# Designing a helical minibinder against MobC

The target was MobC from Alphaproteobacteria, a subunit of the relaxasome, the complex that prepares DNA for transfer between bacteria. The site was a largely helical surface, with exposed hydrophobic side chains bordered by charged ones.

Target sequence: MARKGSLEAERASIAKERQALEAREAKLRDSERAASVELMQKSVLGKAPFERVEGFFAALAKLGLDEAEKRLRAS

Starting binder, 92 residues: SEEEEEEEEEDNQRFLAYYGFMLLVKWRFREAVKKGRANRALLERYRRALRRARGKVRAIARRQRGSPKYREYAEALREFAEIIAEIDALLA

Structure prediction before any mutation:
Amino acid sequence: MARKGSLEAERASIAKERQALEAREAKLRDSERAASVELMQKSVLGKAPFERVEGFFAALAKLGLDEAEKRLRAS
Amino acid sequence: SEEEEEEEEEDNQRFLAYYGFMLLVKWRFREAVKKGRANRALLERYRRALRRARGKVRAIARRQRGSPKYREYAEALREFAEIIAEIDALLA
């Protein structure tokens, strides 16, 4: 009885630590997303007409990031 | 298989592009509302574009149902739904 209750307390502590880690990871992801949006809004993408921005992202989706970077560097 | 792995990576690259687009449109939407510039024509334009991108992500999620990344795609679809609902509420 007492040993079983001690093991359950330990499992609860581990679950709490997992939840805290998951929350920290989510907060980091949110911070990275906010930083990425800030970069986009300061770039030509933040100022270009909306239809041009939509077209740019459609083209990026078609090429993929690696190929798009390759083409941009090959000037 | 190698073909399946290539398709998963290609879909992930497409997803990242559409997800980035969603984040930028969400920012533009929020700024337009904040500054009192969110007229009906603009909101309808944003909603149409977000629906098109969501359609692309939905297709990716369906193709990648068995992928380790499926949970991320499903979460993104919920994010699309949330921003579209915010726009719909303003257009109602």
């Amino acid at each position: 009885m007492a040993r079983k209750g001690s093991l359950e307390a330990e499992r609860a502590s581990i679950a709490k630590e997992r939840q805290a880690l998951e929350a920290r990871e989510a907060k980091l992801r949110d911070s990275e997303r906010a930083a990425s949006v800030e970069l986009m809004q300061k770039s030509v993408l933040g100022k270009a007409p909306f239809e041009r921005v939509e077209g740019f992202f459609a083209a990026l989706a078609k090429l993929g990031l690696d190929e798009a970077e390759k083409r941009l560097r090959a000037s | 298989s190698e073909e399946e792995e290539e398709e998963e990576e290609e879909d992930n690259q497409r997803f990242l592009a559409y997800y980035g687009f969603m984040l930028l449109v969400k920012w533009r939407f929020r700024e337009a509302v904040k500054k009192g510039r969110a007229n009906r024509a603009l909101l309808e334009r944003y909603r149409r574009a977000l629906r098109r991108a969501r359609g692309k992500v939905r297709a990716i999620a369906r193709r990648q149902r068995g992928s380790p990344k499926y949970r991320e795609y499903a979460e993104a679809l919920r994010e699309f739904a949330e921003i579209i609902a915010e726009i719909d509420a303003l257009l109602a």

The binder's first helix lay across the site, from target Gly64 and Ala61, past Phe57, to Val37 and Gln41. Its second helix met target Phe50 and Glu54, and its third reached target Arg33. All structures and effects on binding were computed, and none was measured. A script chose the substitutions, applying each set to the current lead.

## Around the target's Phe50

The first step combined V25A and A49E, and the model returned severely impaired binding, with no reliable complex. Binder Val25, in the first helix, and Ala49, in the second, had both rested against target Phe50. Shrinking one could have removed packing, while the other placed a negative charge near target Glu54.

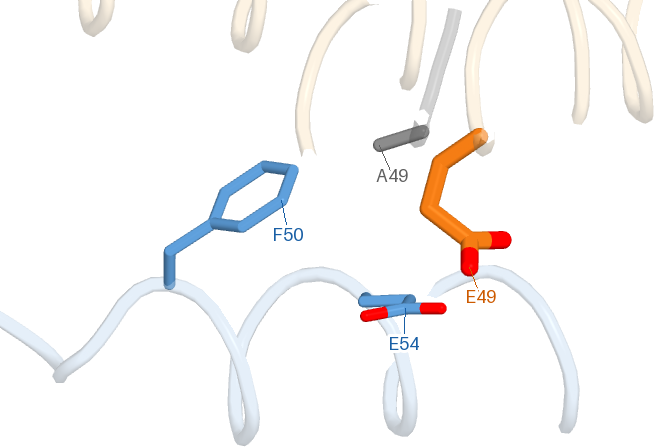
A49E beside target Phe50 and Glu54, with the old side chain gray, the new one orange and target residues blue. Throughout, dashed lines are the polar contacts of just the one model drawn; the description keeps to bonds found in a majority of the models.

What V25L with A49K did to predicted binding was reduce it. Both new side chains still touched target Phe50, and Lys49 paired with target Glu54. However, binder Arg52 lost its own salt bridge to that glutamate, and binder Phe21 left target Val53. The larger residues may have crowded their neighbors.

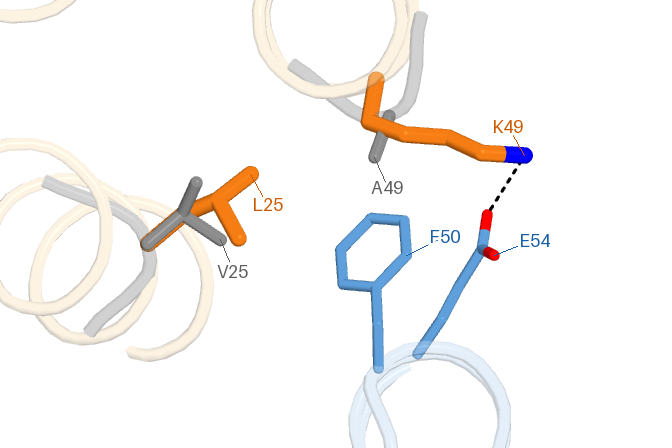
A49K and V25L with target Phe50 and Glu54.

Introduced into the current lead, R14I with A49E produced a large predicted loss, and no dependable pose. Arg14, in the first helix, had leaned on target Ala61. A second collapse involving Glu49 suggested repulsion from target Glu54, although this substitution was never tested alone.

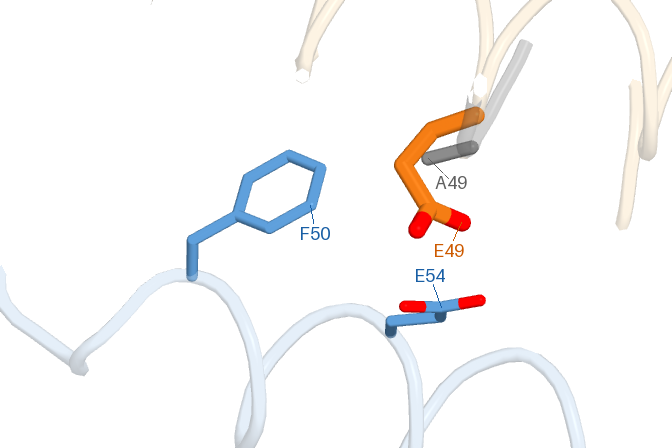
A49E near target Phe50 and Glu54.

For Y46R with A49F, the model indicated badly impaired binding and could not settle on a complex. Both second-helix positions had packed against target Phe50. One traded an aromatic ring for a charge, and the other put a ring where a methyl group had fitted. The starting design remained the current lead.

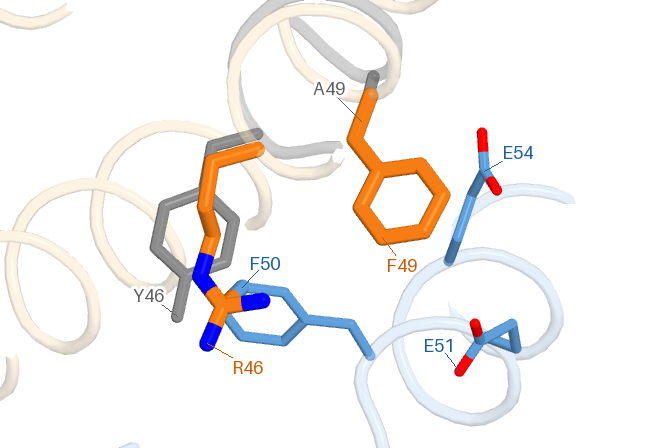
A49F and Y46R with target Phe50, Glu51 and Glu54.

## The rim and the central hydrophobic patch

The W27Y and R52Q variant did essentially nothing to predicted binding and was not kept. In the first helix, Tyr27 preserved tryptophan's packing on target Val37 and Gln41 but dropped the hydrogen bond to Gln41. In the second, Gln52 only grazed target Glu54, where arginine had formed a salt bridge. Neither polar interaction seemed essential.

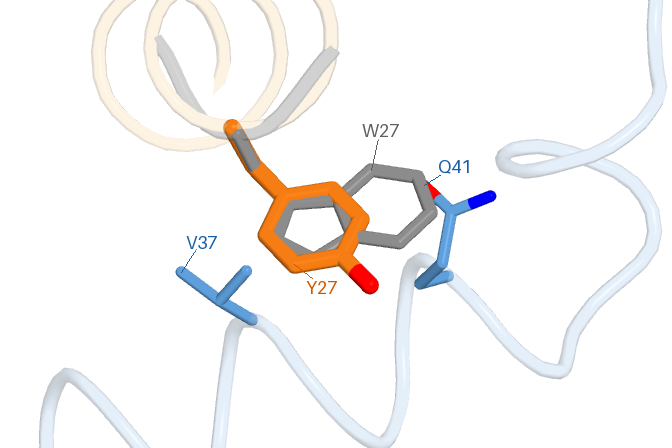
W27Y against target Val37 and Gln41.

Together, F21H, R28F and E44R produced a steep predicted loss, leaving no credible pose. In the first helix, Phe21 had sat among target Phe50, Val53, Glu54 and Phe57, and Arg28 had hydrogen-bonded to the backbone of target Leu45, Gly46 and Ala48. Histidine is more polar than phenylalanine, and a phenyl ring cannot donate those bonds, so either change could have mattered. Glu44, in the second helix, had made no lasting contact.

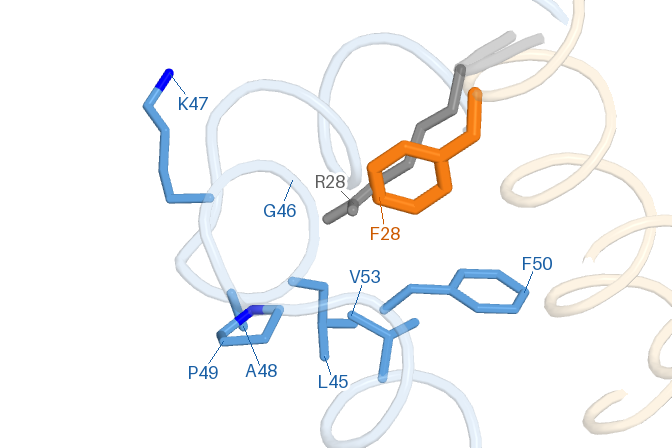
R28F beside the target stretch from Leu45 to Phe50, and Val53.

Model output for L24E, R45L and E75A showed greatly impaired binding. Leu24, in the first helix, had packed on target Met40 and Leu45, and Arg45, in the second, on target Phe50. The binder now moved to a different pose, with Glu24 pairing with target Arg18 near a like-charged Glu22, and binder Leu45 meeting target Leu21 and Arg24. Position 75, in the third helix, stayed out of contact. The cost of burying a carboxylate plausibly disfavored the original site.

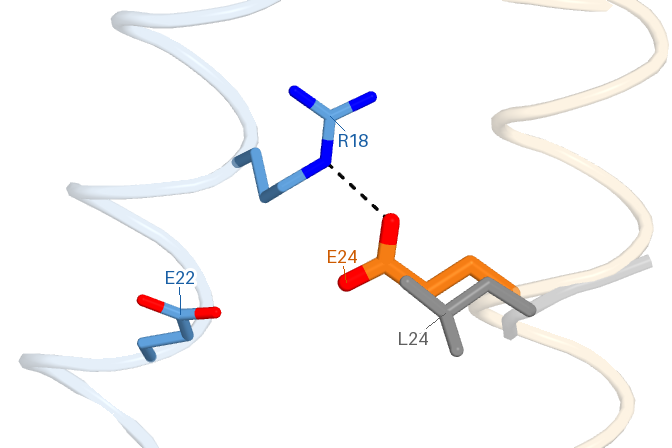
L24E near target Arg18 and Glu22, with the old binder laid onto the new pose.

What E9R with L24Y did to predicted binding was improve it, and this variant became the current lead. Position 9, early in the first helix, had no stable contact before or after. Tyr24 exchanged leucine's partners for target Phe50, Val53 and Phe57, while binder Trp27 added packing on target Gly46. A larger ring reaching an aromatic patch was the likelier explanation, though the two substitutions were not separated.

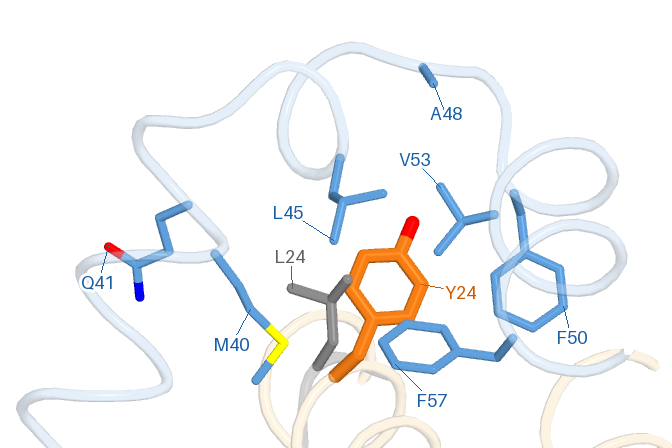
L24Y among target Met40, Leu45, Phe50, Val53 and Phe57.

Added to this new lead, R14K and R45N produced no net predicted change and were set aside. Lys14 packed on target Ala61, which arginine had by now only brushed. Asn45 stayed on target Phe50 and replaced a salt bridge to target Glu51 with a hydrogen bond. These edge positions appeared to accept other polar residues.

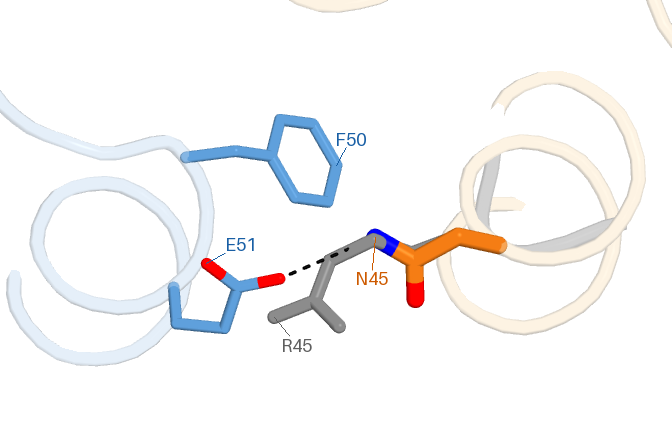
R45N with target Phe50 and Glu51.

## Along the first helix and its neighbors

For A17L, L23Q and V25A, all in the first helix, the model reported heavily impaired binding. Leu17 kept alanine's partners, target Leu60 and Ala61, Gln23 packed on target Val37, which leucine had grazed, and Ala25 still met target Phe50. Elsewhere, binder Gln13 slipped off target Gly64, and Tyr24 shifted from target Phe57 toward Met40. These modest changes did not explain so large a drop.

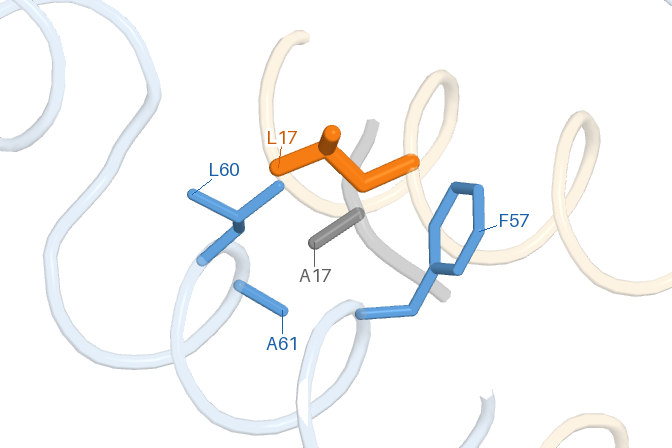
A17L with target Phe57, Leu60 and Ala61.

The Y24G, R28S and Y46W variant sharply reduced predicted binding, and no trustworthy complex emerged. Glycine removed the ring that had met target Phe50, Val53 and Phe57, and it also tends to destabilize helices. Arg28 had been only marginally in contact by then, while Trp46 added bulk beside target Phe50. The lost ring was a natural suspect.

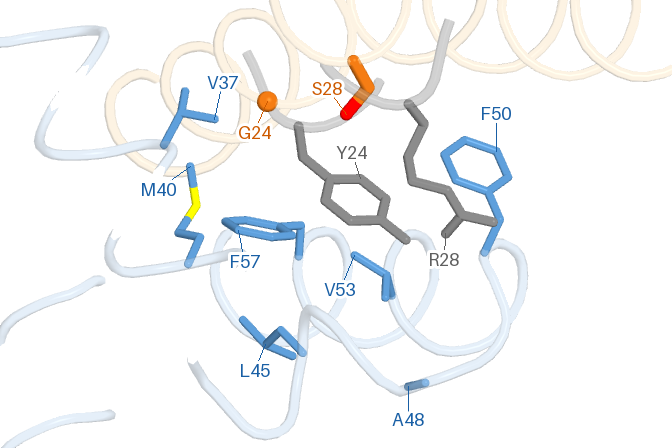
Y24G and R28S with target Met40, Leu45, Ala48, Phe50 and Phe57.

Introducing Y18F and Y46H produced a loss in predicted binding. Phe18, in the first helix, still touched target Ala61, and His46 still touched target Phe50. With those partners unchanged, the cause was unclear, though a smaller, more polar ring at 46 may have covered Phe50 less well.

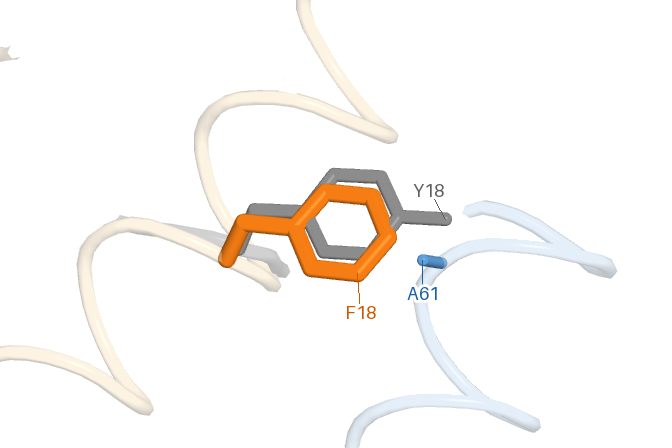
Y18F against target Ala61.

The model's verdict on Q13K with Y19R, both in the first helix, was strongly impaired binding. Gln13 had hydrogen-bonded to the backbone of target Leu65 and Asp66, whereas lysine kept only packing on target Gly64. Tyr19 had hydrogen-bonded to target Arg33, and arginine instead set two positive charges side by side. A new salt bridge from binder Glu75 to target Arg29 evidently did not compensate.

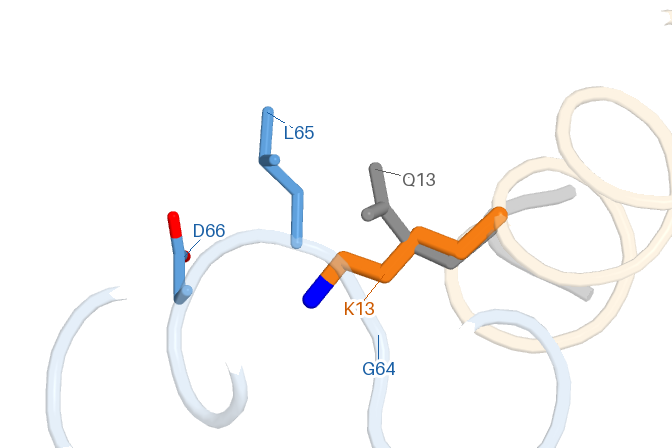
Q13K beside target Gly64, Leu65 and Asp66.

A17V with R52W did essentially nothing to predicted binding, so the current lead stood. Val17 added target Phe57 to alanine's contacts, and Trp52 gave up the salt bridge with target Glu54 to pack on Ala58. Binder Arg14 gained backbone hydrogen bonds, but Gln13 and Phe21 lost some packing. The gains and losses may have cancelled.

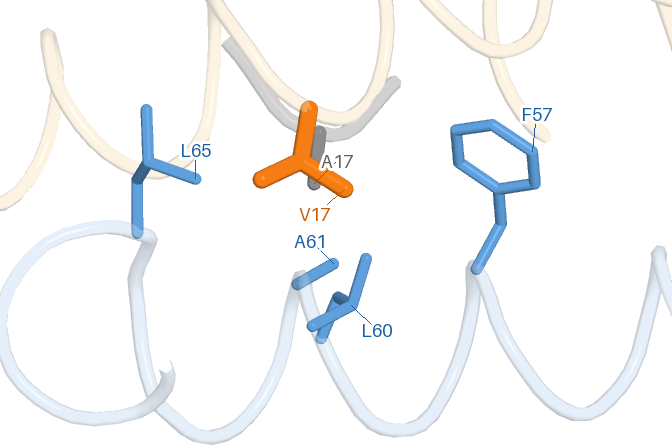
A17V with target Phe57, Leu60, Ala61 and Leu65.

In the current lead, Q13N with W27S produced a predicted loss. The shorter Asn13 hydrogen-bonded to target Asp66 but gave up glutamine's bonds to the backbone. Ser27 bonded to target Gln41 but lacked tryptophan's packing on Val37, Gln41 and Gly46, and binder Tyr24 left target Phe50 and Phe57. Reach and bulk seemed to matter more than simply having a hydrogen bond.

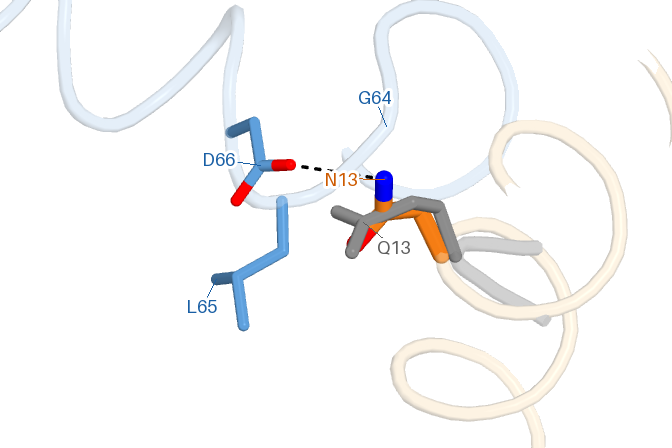
Q13N beside target Gly64, Leu65 and Asp66.

Model output for E10L with G20L showed improved binding, and the pair was carried forward. Both lay in the first helix, where position 10 remained without a steady partner. Gly20 had scarcely reached target Met40 and Phe57, but leucine packed on Phe57, while binder Tyr24 moved from that ring toward target Met40 and the Leu45 backbone. Leu20 probably filled a gap, and it may also have steadied the helix.

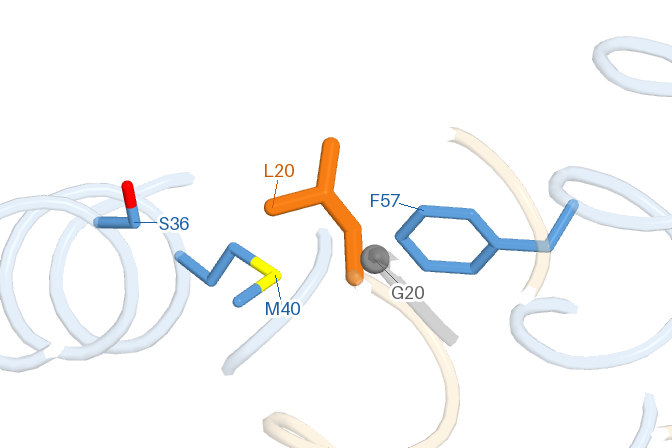
G20L with target Ser36, Met40 and Phe57.

## Outside the contact surface and across its face

The E8A and L90A variant left predicted binding essentially unchanged and was not adopted. Neither position, in the first and third helices respectively, held a contact before or after. Binder Tyr19 gained packing on target Arg33, to no evident benefit.

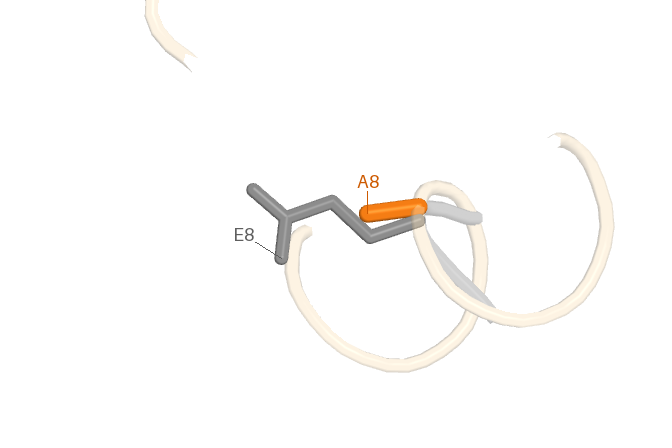
E8A, with no target residue close enough to be drawn.

Introduced together, E6A, K26E and K34A produced a gain in predicted binding and gave a new current lead. None of these first-helix positions had a steady target contact in either form, and binder Tyr24 even lost its interactions with target Leu45. The contacts did not explain the gain, and effects on helix stability or overall charge were only possibilities.

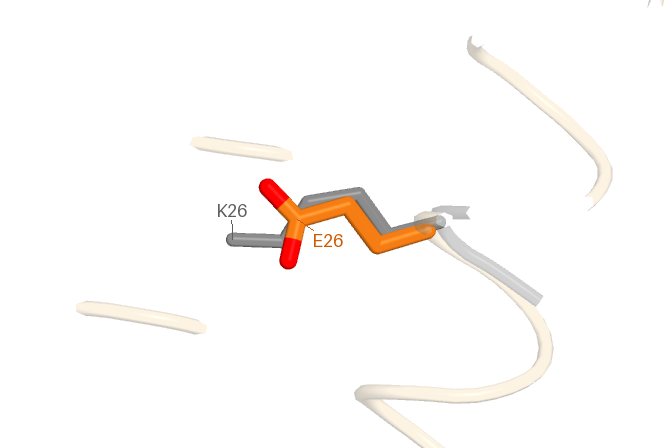
K26E, with no target residue near enough to be shown.

For A17K, Y46W and E79L, the model gave severely impaired binding and no convincing pose. Lysine brought a long, charged chain to where Ala17 had nestled against target Leu60 and Ala61. Trp46 again added bulk by target Phe50, and Leu79 removed the third helix's salt bridge to target Arg33. Any of these could have contributed, and none was kept.

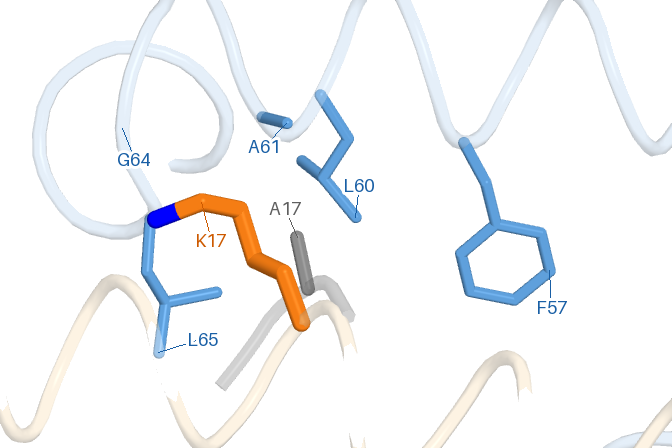
A17K with target Phe57, Leu60, Ala61, Gly64 and Leu65.

## What this target wants from a binder

The best design carried E6A, E9R, E10L, G20L, L24Y, K26E and K34A. It had a confidently modelled interface and was predicted to bind far better than the starting design.

Final sequence: SEEEEAEERLDNQRFLAYYLFMLYVEWRFREAVAKGRANRALLERYRRALRRARGKVRAIARRQRGSPKYREYAEALREFAEIIAEIDALLA

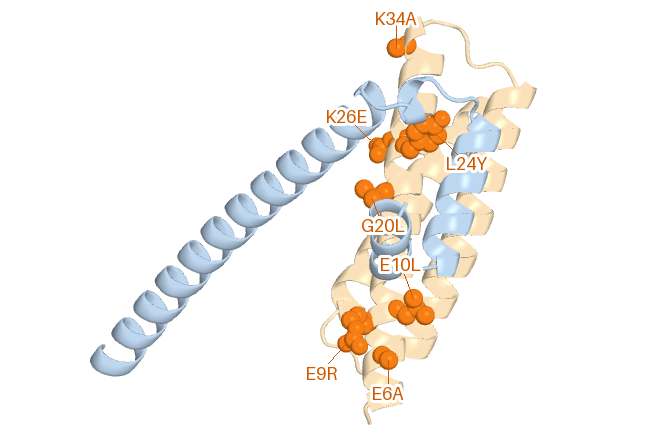
The whole final complex, with the target pale blue, the binder pale orange and the side chains that differ from the start as orange spheres.

Because substitutions came in groups, the preferences at single positions were inferences. The predictions favored a hydrophobic center, with binder Leu20, Phe21 and Tyr24 covering target Met40, Phe50, Val53 and Phe57. Around target Phe50 they favored keeping binder Val25, Tyr46 and a small Ala49. Position 17 suited alanine or valine, and position 27 a large aromatic.

At the edges, the predictions favored binder Gln13 reaching the backbone of target Leu65 and Asp66, with Tyr19 and Glu79 attending to target Arg33. Binder positions 14, 45 and 52 were more forgiving. The patterns to avoid, on these predictions, were charge or lost bulk in the hydrophobic center, large or charged residues at binder position 49, and like charges facing target Glu54 or Arg33.